Mutating a nanobody against a Lichenihabitans response regulator

The target is a response regulator from Lichenihabitans: MDVRPTILVVDDEILLAEVACDIIDSAGMKAVFRRSIADALSYMAEHADNTVALFTDINLTSPMSGIELAVYVAEEWPHVAICVTSGISLDRPTRIPDKASFLTKPWRHEDILVFAETACGQPKAAG

The starting nanobody, numbered sequentially along its chain, is: QVQLQESGGGLVQPGGSLRLSCSASGSSIGIAIAGWYRQALGKQRELVANITRRGTTDYIDSVKGRFTISRDNAKNMVYLQMNSLKPEDTAVYFCNAFILPPSEGKKVKEYWGQGTQVTVSS

All structures and binding effects described here are computed, and none has been measured.

The first mutant is T56K+G105E. Compared with the starting design, our initial template, it shows a predicted loss of affinity. Binder Thr56, in CDR2, rests against target Val71 and hydrogen bonds to target Glu75. Lysine keeps the packing but drops the bond, and forms no salt bridge in its place. In CDR3, Gly105 only grazes target Glu46, and glutamate finds no lasting partner. The lost bond or an acid placed near another acid could be responsible, but this mutant cannot separate them.

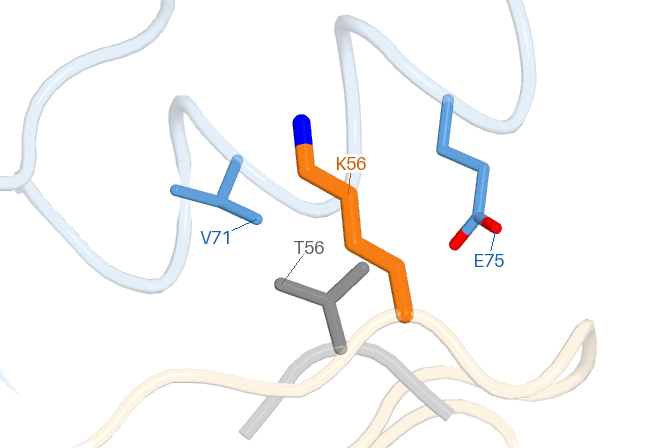
T56K beside target Val71 and Glu75, with the old side chain in gray, the new one in orange and the target residues in blue. In every panel, a dashed line is a polar contact in that particular model; the text counts only contacts that most of the models share.

The D58K mutant, according to the prediction, binds about as well as the template. Binder Asp58, in CDR2, forms a salt bridge with target Arg95 but lies close to the like charge of target Glu68. Lysine still packs against that arginine, while both the bridge and the acid pairing disappear. The two changes may roughly cancel.

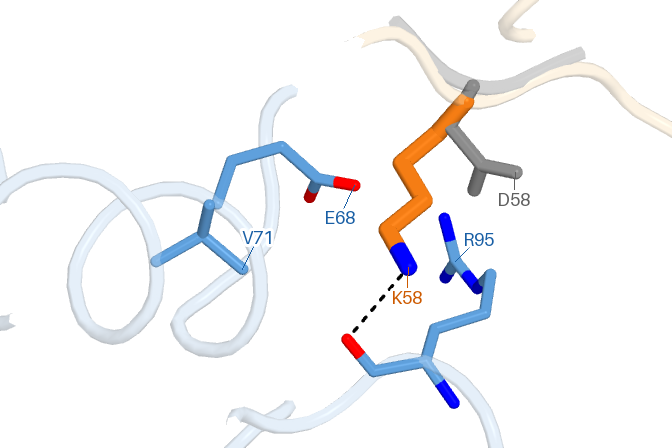
D58K with target Glu68, Val71 and Arg95.

The F98M mutant shows essentially unchanged predicted binding. Binder Phe98, in CDR3, covers a hydrophobic patch made of target Ile37, Ala38, Leu41 and Met64. Methionine reaches the same residues, which suggests that a flexible nonpolar chain can stand in for the aromatic ring.

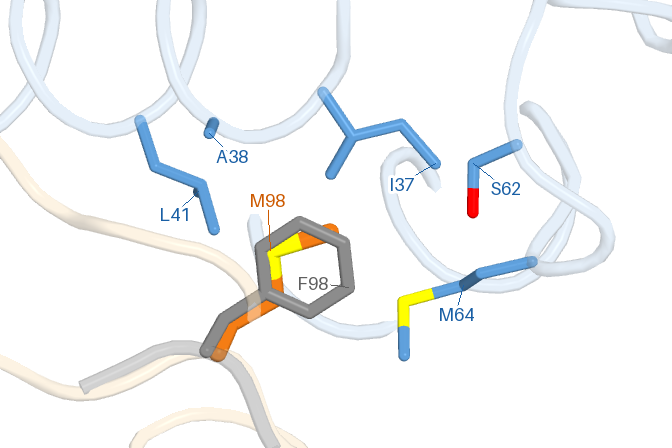
F98M with target Ile37, Ala38, Leu41 and Met64.

For D58Y, the computed verdict is stabilizing for binding. Tyrosine gives up the salt bridge to target Arg95 but still packs against it, and no longer sets a negative charge beside target Glu68. A broad, neutral ring plausibly suits a site flanked by opposite charges, since it can lie against the arginine and repels neither neighbour. D58Y joins the template.

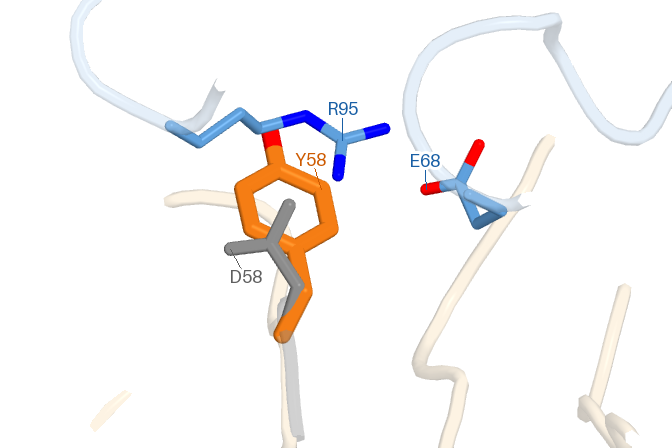
D58Y with target Glu68 and Arg95.

With A32L+P101L in place, binding is predicted to be stronger than for the template. Binder Ala32, in CDR1, touches target Tyr72, and the longer leucine reaches target Leu41 as well. In CDR3, neither proline nor leucine at position 101 holds a steady contact, although binder Lys106 now settles against target Ala45. Added hydrophobic packing at position 32 is a reasonable explanation, but neither mutation is tested alone. Both are carried forward with D58Y.

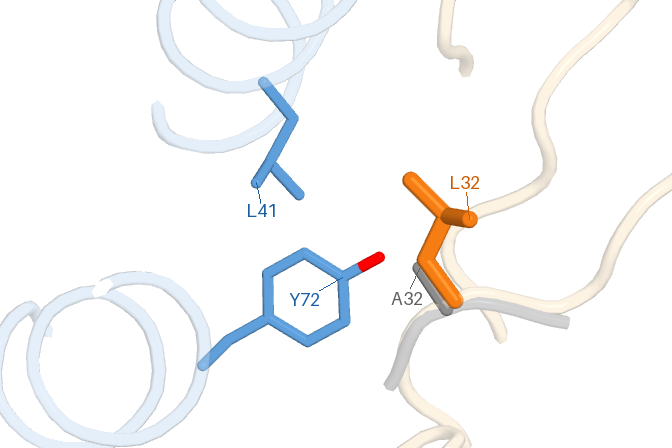
A32L with target Leu41 and Tyr72.

In comparison to this template, the binder carrying I33Y shows a predicted loss of affinity. Binder Ile33, in CDR1, packs against target Met64 and Tyr72. Tyrosine keeps both and extends to target Glu68, but binder Asn50 loses its hydrogen bond and packing with that glutamate, and binder Leu32 leaves target Leu41. The larger ring appears to gain its contact by crowding its neighbours.

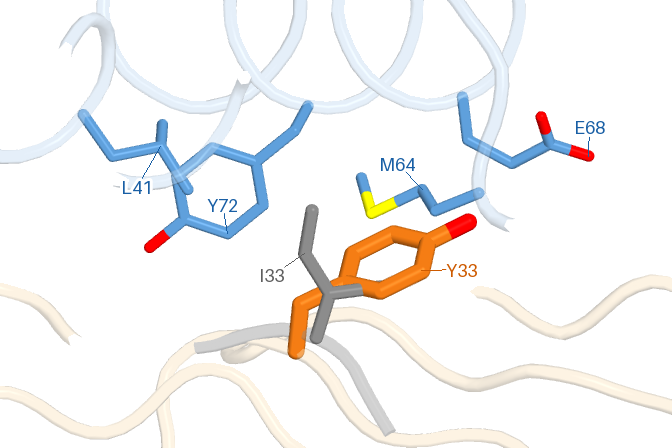
I33Y with target Leu41, Met64, Glu68 and Tyr72.

According to the prediction, F98L+K106N binds much as the template does. Leucine at binder position 98 keeps most of the hydrophobic patch but misses target Leu41. Binder Asn106 only brushes target Ser42 and Ala45, whereas lysine packs against the latter. Elsewhere, binder Ile33 and Tyr37 lose contacts with target Met64, binder Asn50 stops packing against target Glu68, and binder Thr52 gains target Tyr72. These losses do not show in the outcome, and the template stays.

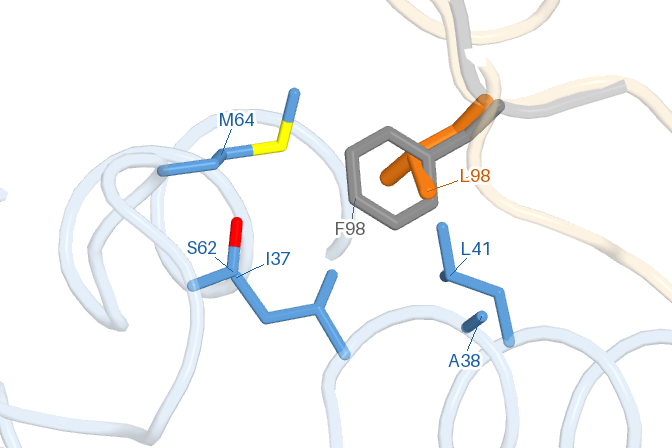
F98L with target Ile37, Ala38, Leu41 and Met64.

K106N alone shows about the same predicted binding as the template. Here the CDR3 residue trades packing against target Ala45 for a hydrogen bond to target Glu46, apparently an even exchange.

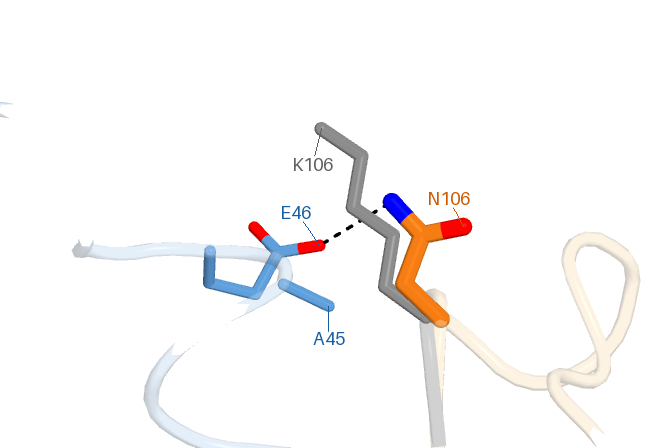
K106N with target Ala45 and Glu46.

For N50G, the computed verdict is destabilizing for binding. Binder Asn50, in CDR2, both hydrogen bonds to target Glu68 and packs against it. Glycine has no side chain to do either. New packing between binder Tyr37 and target Met64 seems too little to repay the loss.

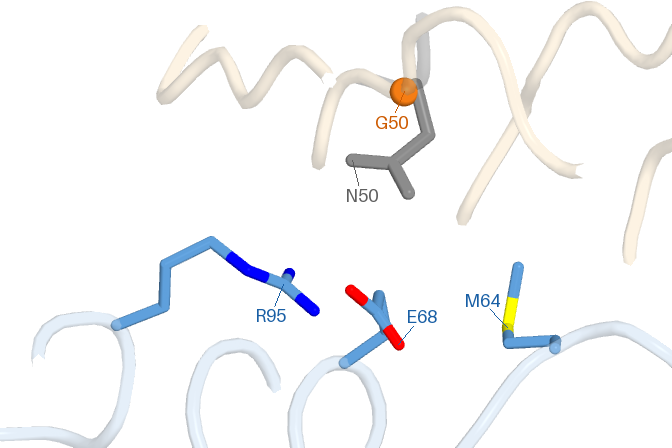
N50G with target Met64, Glu68 and Arg95.

With F98L+K109R in place, modelled binding is about the same as for the template. Binder Leu98 again misses target Leu41, and CDR3 position 109 hardly reaches target Ala38 as either lysine or arginine. Binder Tyr37 and Arg54 lose their hydrogen bonds to the target backbone and binder Asn50 loses its packing against target Glu68, while binder Thr56 gains packing against target Glu75. The contacts alone do not explain why this costs so little.

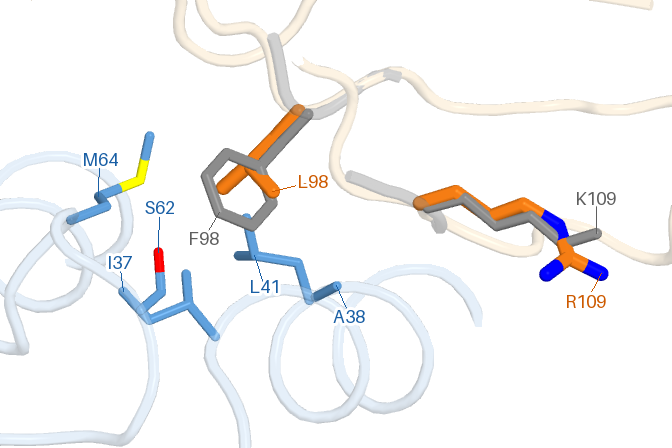
F98L+K109R with target Ile37, Ala38, Leu41 and Met64.

Compared with the template, the binder carrying only F98L shows no clear change in predicted affinity. Leucine holds target Ile37, Ala38 and Met64 without Leu41, and binder Tyr37, in the framework, loses its hydrogen bond to the backbone of target Met64. Together with F98M, this suggests that the patch accepts nonpolar side chains of several shapes. The template keeps Phe98.

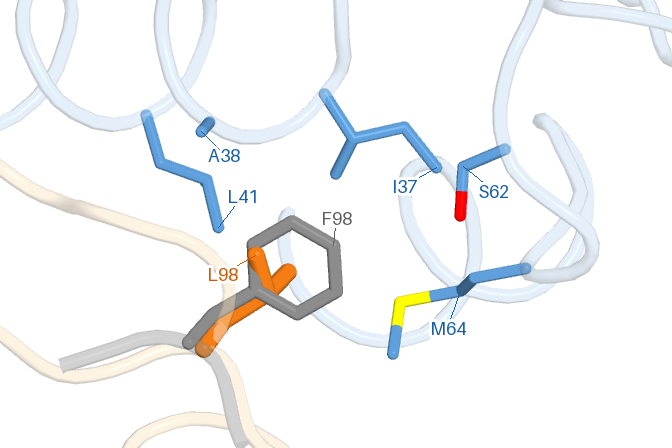
F98L with target Ile37, Ala38, Leu41, Ser62 and Met64.

The L32W+T56H mutant is predicted to bind worse than the template. Tryptophan keeps target Leu41 and Tyr72 and adds target Ala45 and Trp77, and binder Thr52 and Arg53 also gain packing. Histidine at position 56, however, loses the hydrogen bond to target Glu75. Binder Asn50 also parts from target Glu68, and binder Arg54 loses its bond to the backbone of target Glu75. The wider contact surface seems not to make up for the disturbed CDR2 bonds, though the blame cannot be assigned to either mutation alone.

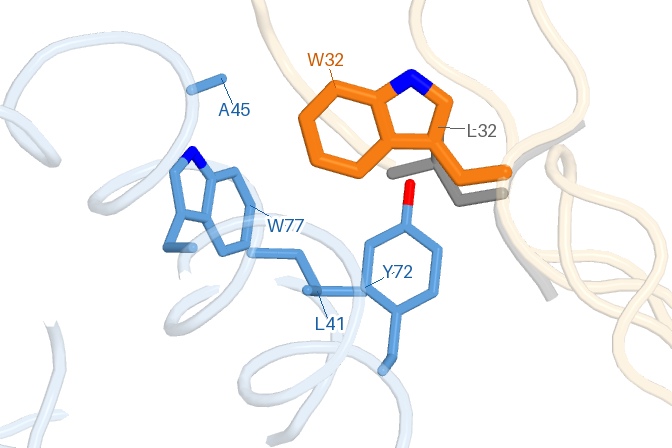
L32W with target Leu41, Ala45, Tyr72 and Trp77.

The R54G mutant shows essentially unchanged predicted binding. Binder Arg54, in CDR2, packs against target Glu75 and Glu76, bonding to the backbone of the first and forming a salt bridge with the second. Glycine keeps only a faint touch on target Glu75, while binder Thr52 gains packing against target Tyr72. The contacts do not account for this tolerance. Perhaps the arginine's bonds only just repay the cost of ordering it and removing its water.

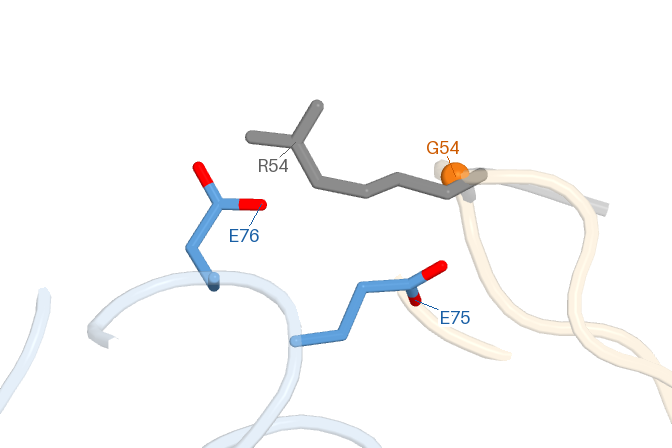
R54G with target Glu75 and Glu76.

For L100I, the computed verdict is neutral. This CDR3 residue only skims target Ala45 in either form, so moving the branch of the side chain probably alters little that the target encounters.

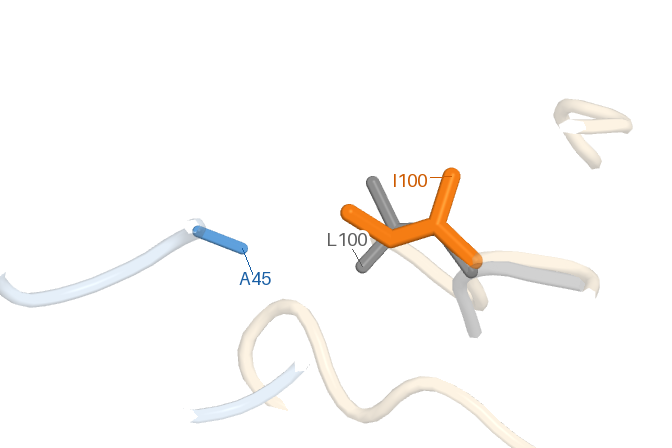
L100I with target Ala45.

With L32V+R54K in place, binding is expected to be about the same as for the template. Valine at binder position 32 still reaches target Leu41 and Tyr72. Lysine at position 54 keeps the bond to the backbone of target Glu75 but loses the arginine's packing and its salt bridge to target Glu76. As with R54G, that bridge appears dispensable.

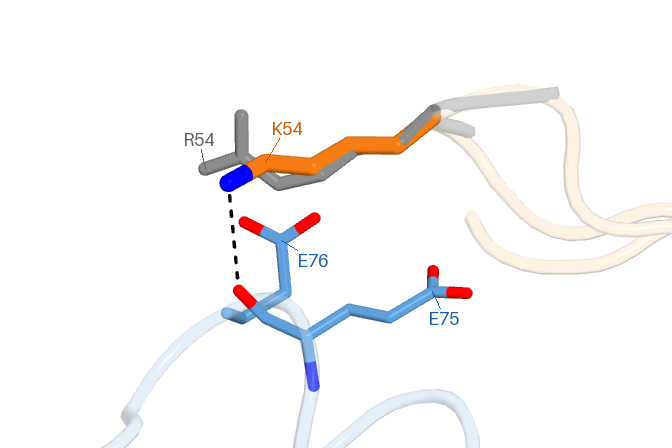
R54K with target Glu75 and Glu76.

In comparison to the template, the binder carrying Y58S shows a predicted loss of affinity. Serine scarcely reaches target Arg95. Binder Tyr37 and Arg54 also lose their bonds to the target backbone, though Tyr37 gains packing against target Met64. Serine is neutral and has a hydroxyl, as tyrosine does, so the advantage of tyrosine probably depends on its ring and not merely on the absence of charge.

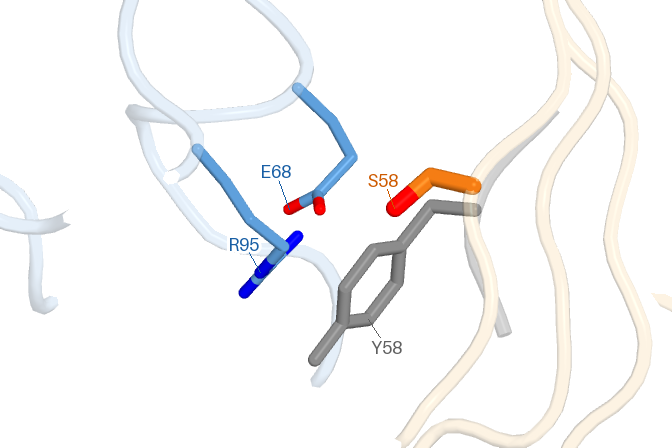
Y58S with target Glu68 and Arg95.

The N50K mutant, according to the prediction, binds worse than the template. Lysine replaces the hydrogen bond to target Glu68 with a salt bridge and keeps the packing. Yet binder Ile33 loses target Met64, and binder Tyr37 loses both its packing against target Pro63 and its bond to the backbone of target Met64. The long chain may fit only by displacing nearby contacts. Read alongside N50G, this suggests that size matters here as well as polarity.

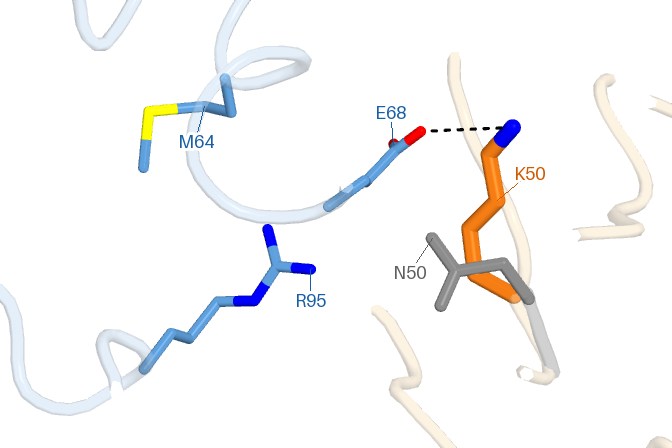
N50K with target Met64, Glu68 and Arg95.

The best design overall carries A32L+D58Y+P101L. It is predicted to bind far better than the starting nanobody, and its interface is modelled with confidence. Its sequence is: QVQLQESGGGLVQPGGSLRLSCSASGSSIGILIAGWYRQALGKQRELVANITRRGTTYYIDSVKGRFTISRDNAKNMVYLQMNSLKPEDTAVYFCNAFILLPSEGKKVKEYWGQGTQVTVSS

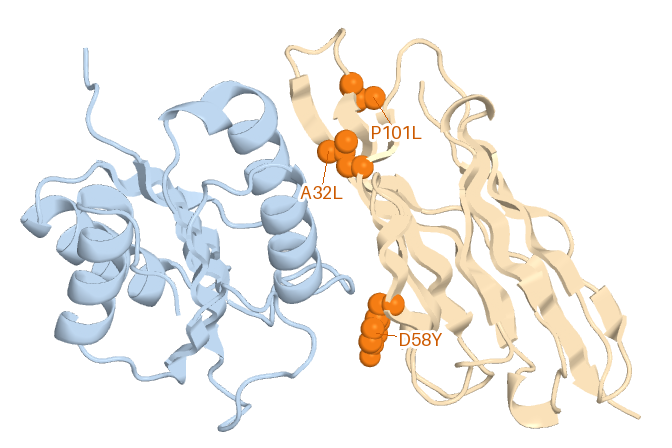
The final complex, with the target in pale blue, the binder in pale orange and the side chains that differ from the start as orange spheres.

Against this target, the predictions favor well-fitted nonpolar packing beside short polar side chains. At binder position 32, leucine or valine spans target Leu41 and Tyr72, and at position 33 isoleucine fits against target Met64 and Tyr72. Position 98 covers the patch around target Ile37, Ala38 and Met64 about equally well as phenylalanine, methionine or leucine. In CDR2, the predictions favor Asn50 facing target Glu68 and the ring of Tyr58 against target Arg95. Binder Thr56, bonded to target Glu75, looks worth keeping, although it is only ever changed alongside another residue. Binder Tyr37, Thr52, Arg53, Val108, Glu110 and Trp112 also contact the target, but their preferences are untested, while positions 54, 100, 106 and 109 tolerate the substitutions tried.

The predictions disfavor tyrosine at binder position 33, glycine or lysine at 50, serine at 58, and the pairs T56K+G105E and L32W+T56H. On this surface, extra bulk or a new salt bridge appears to be a poor trade when it unsettles the binder's existing contacts around target Met64 and Glu68.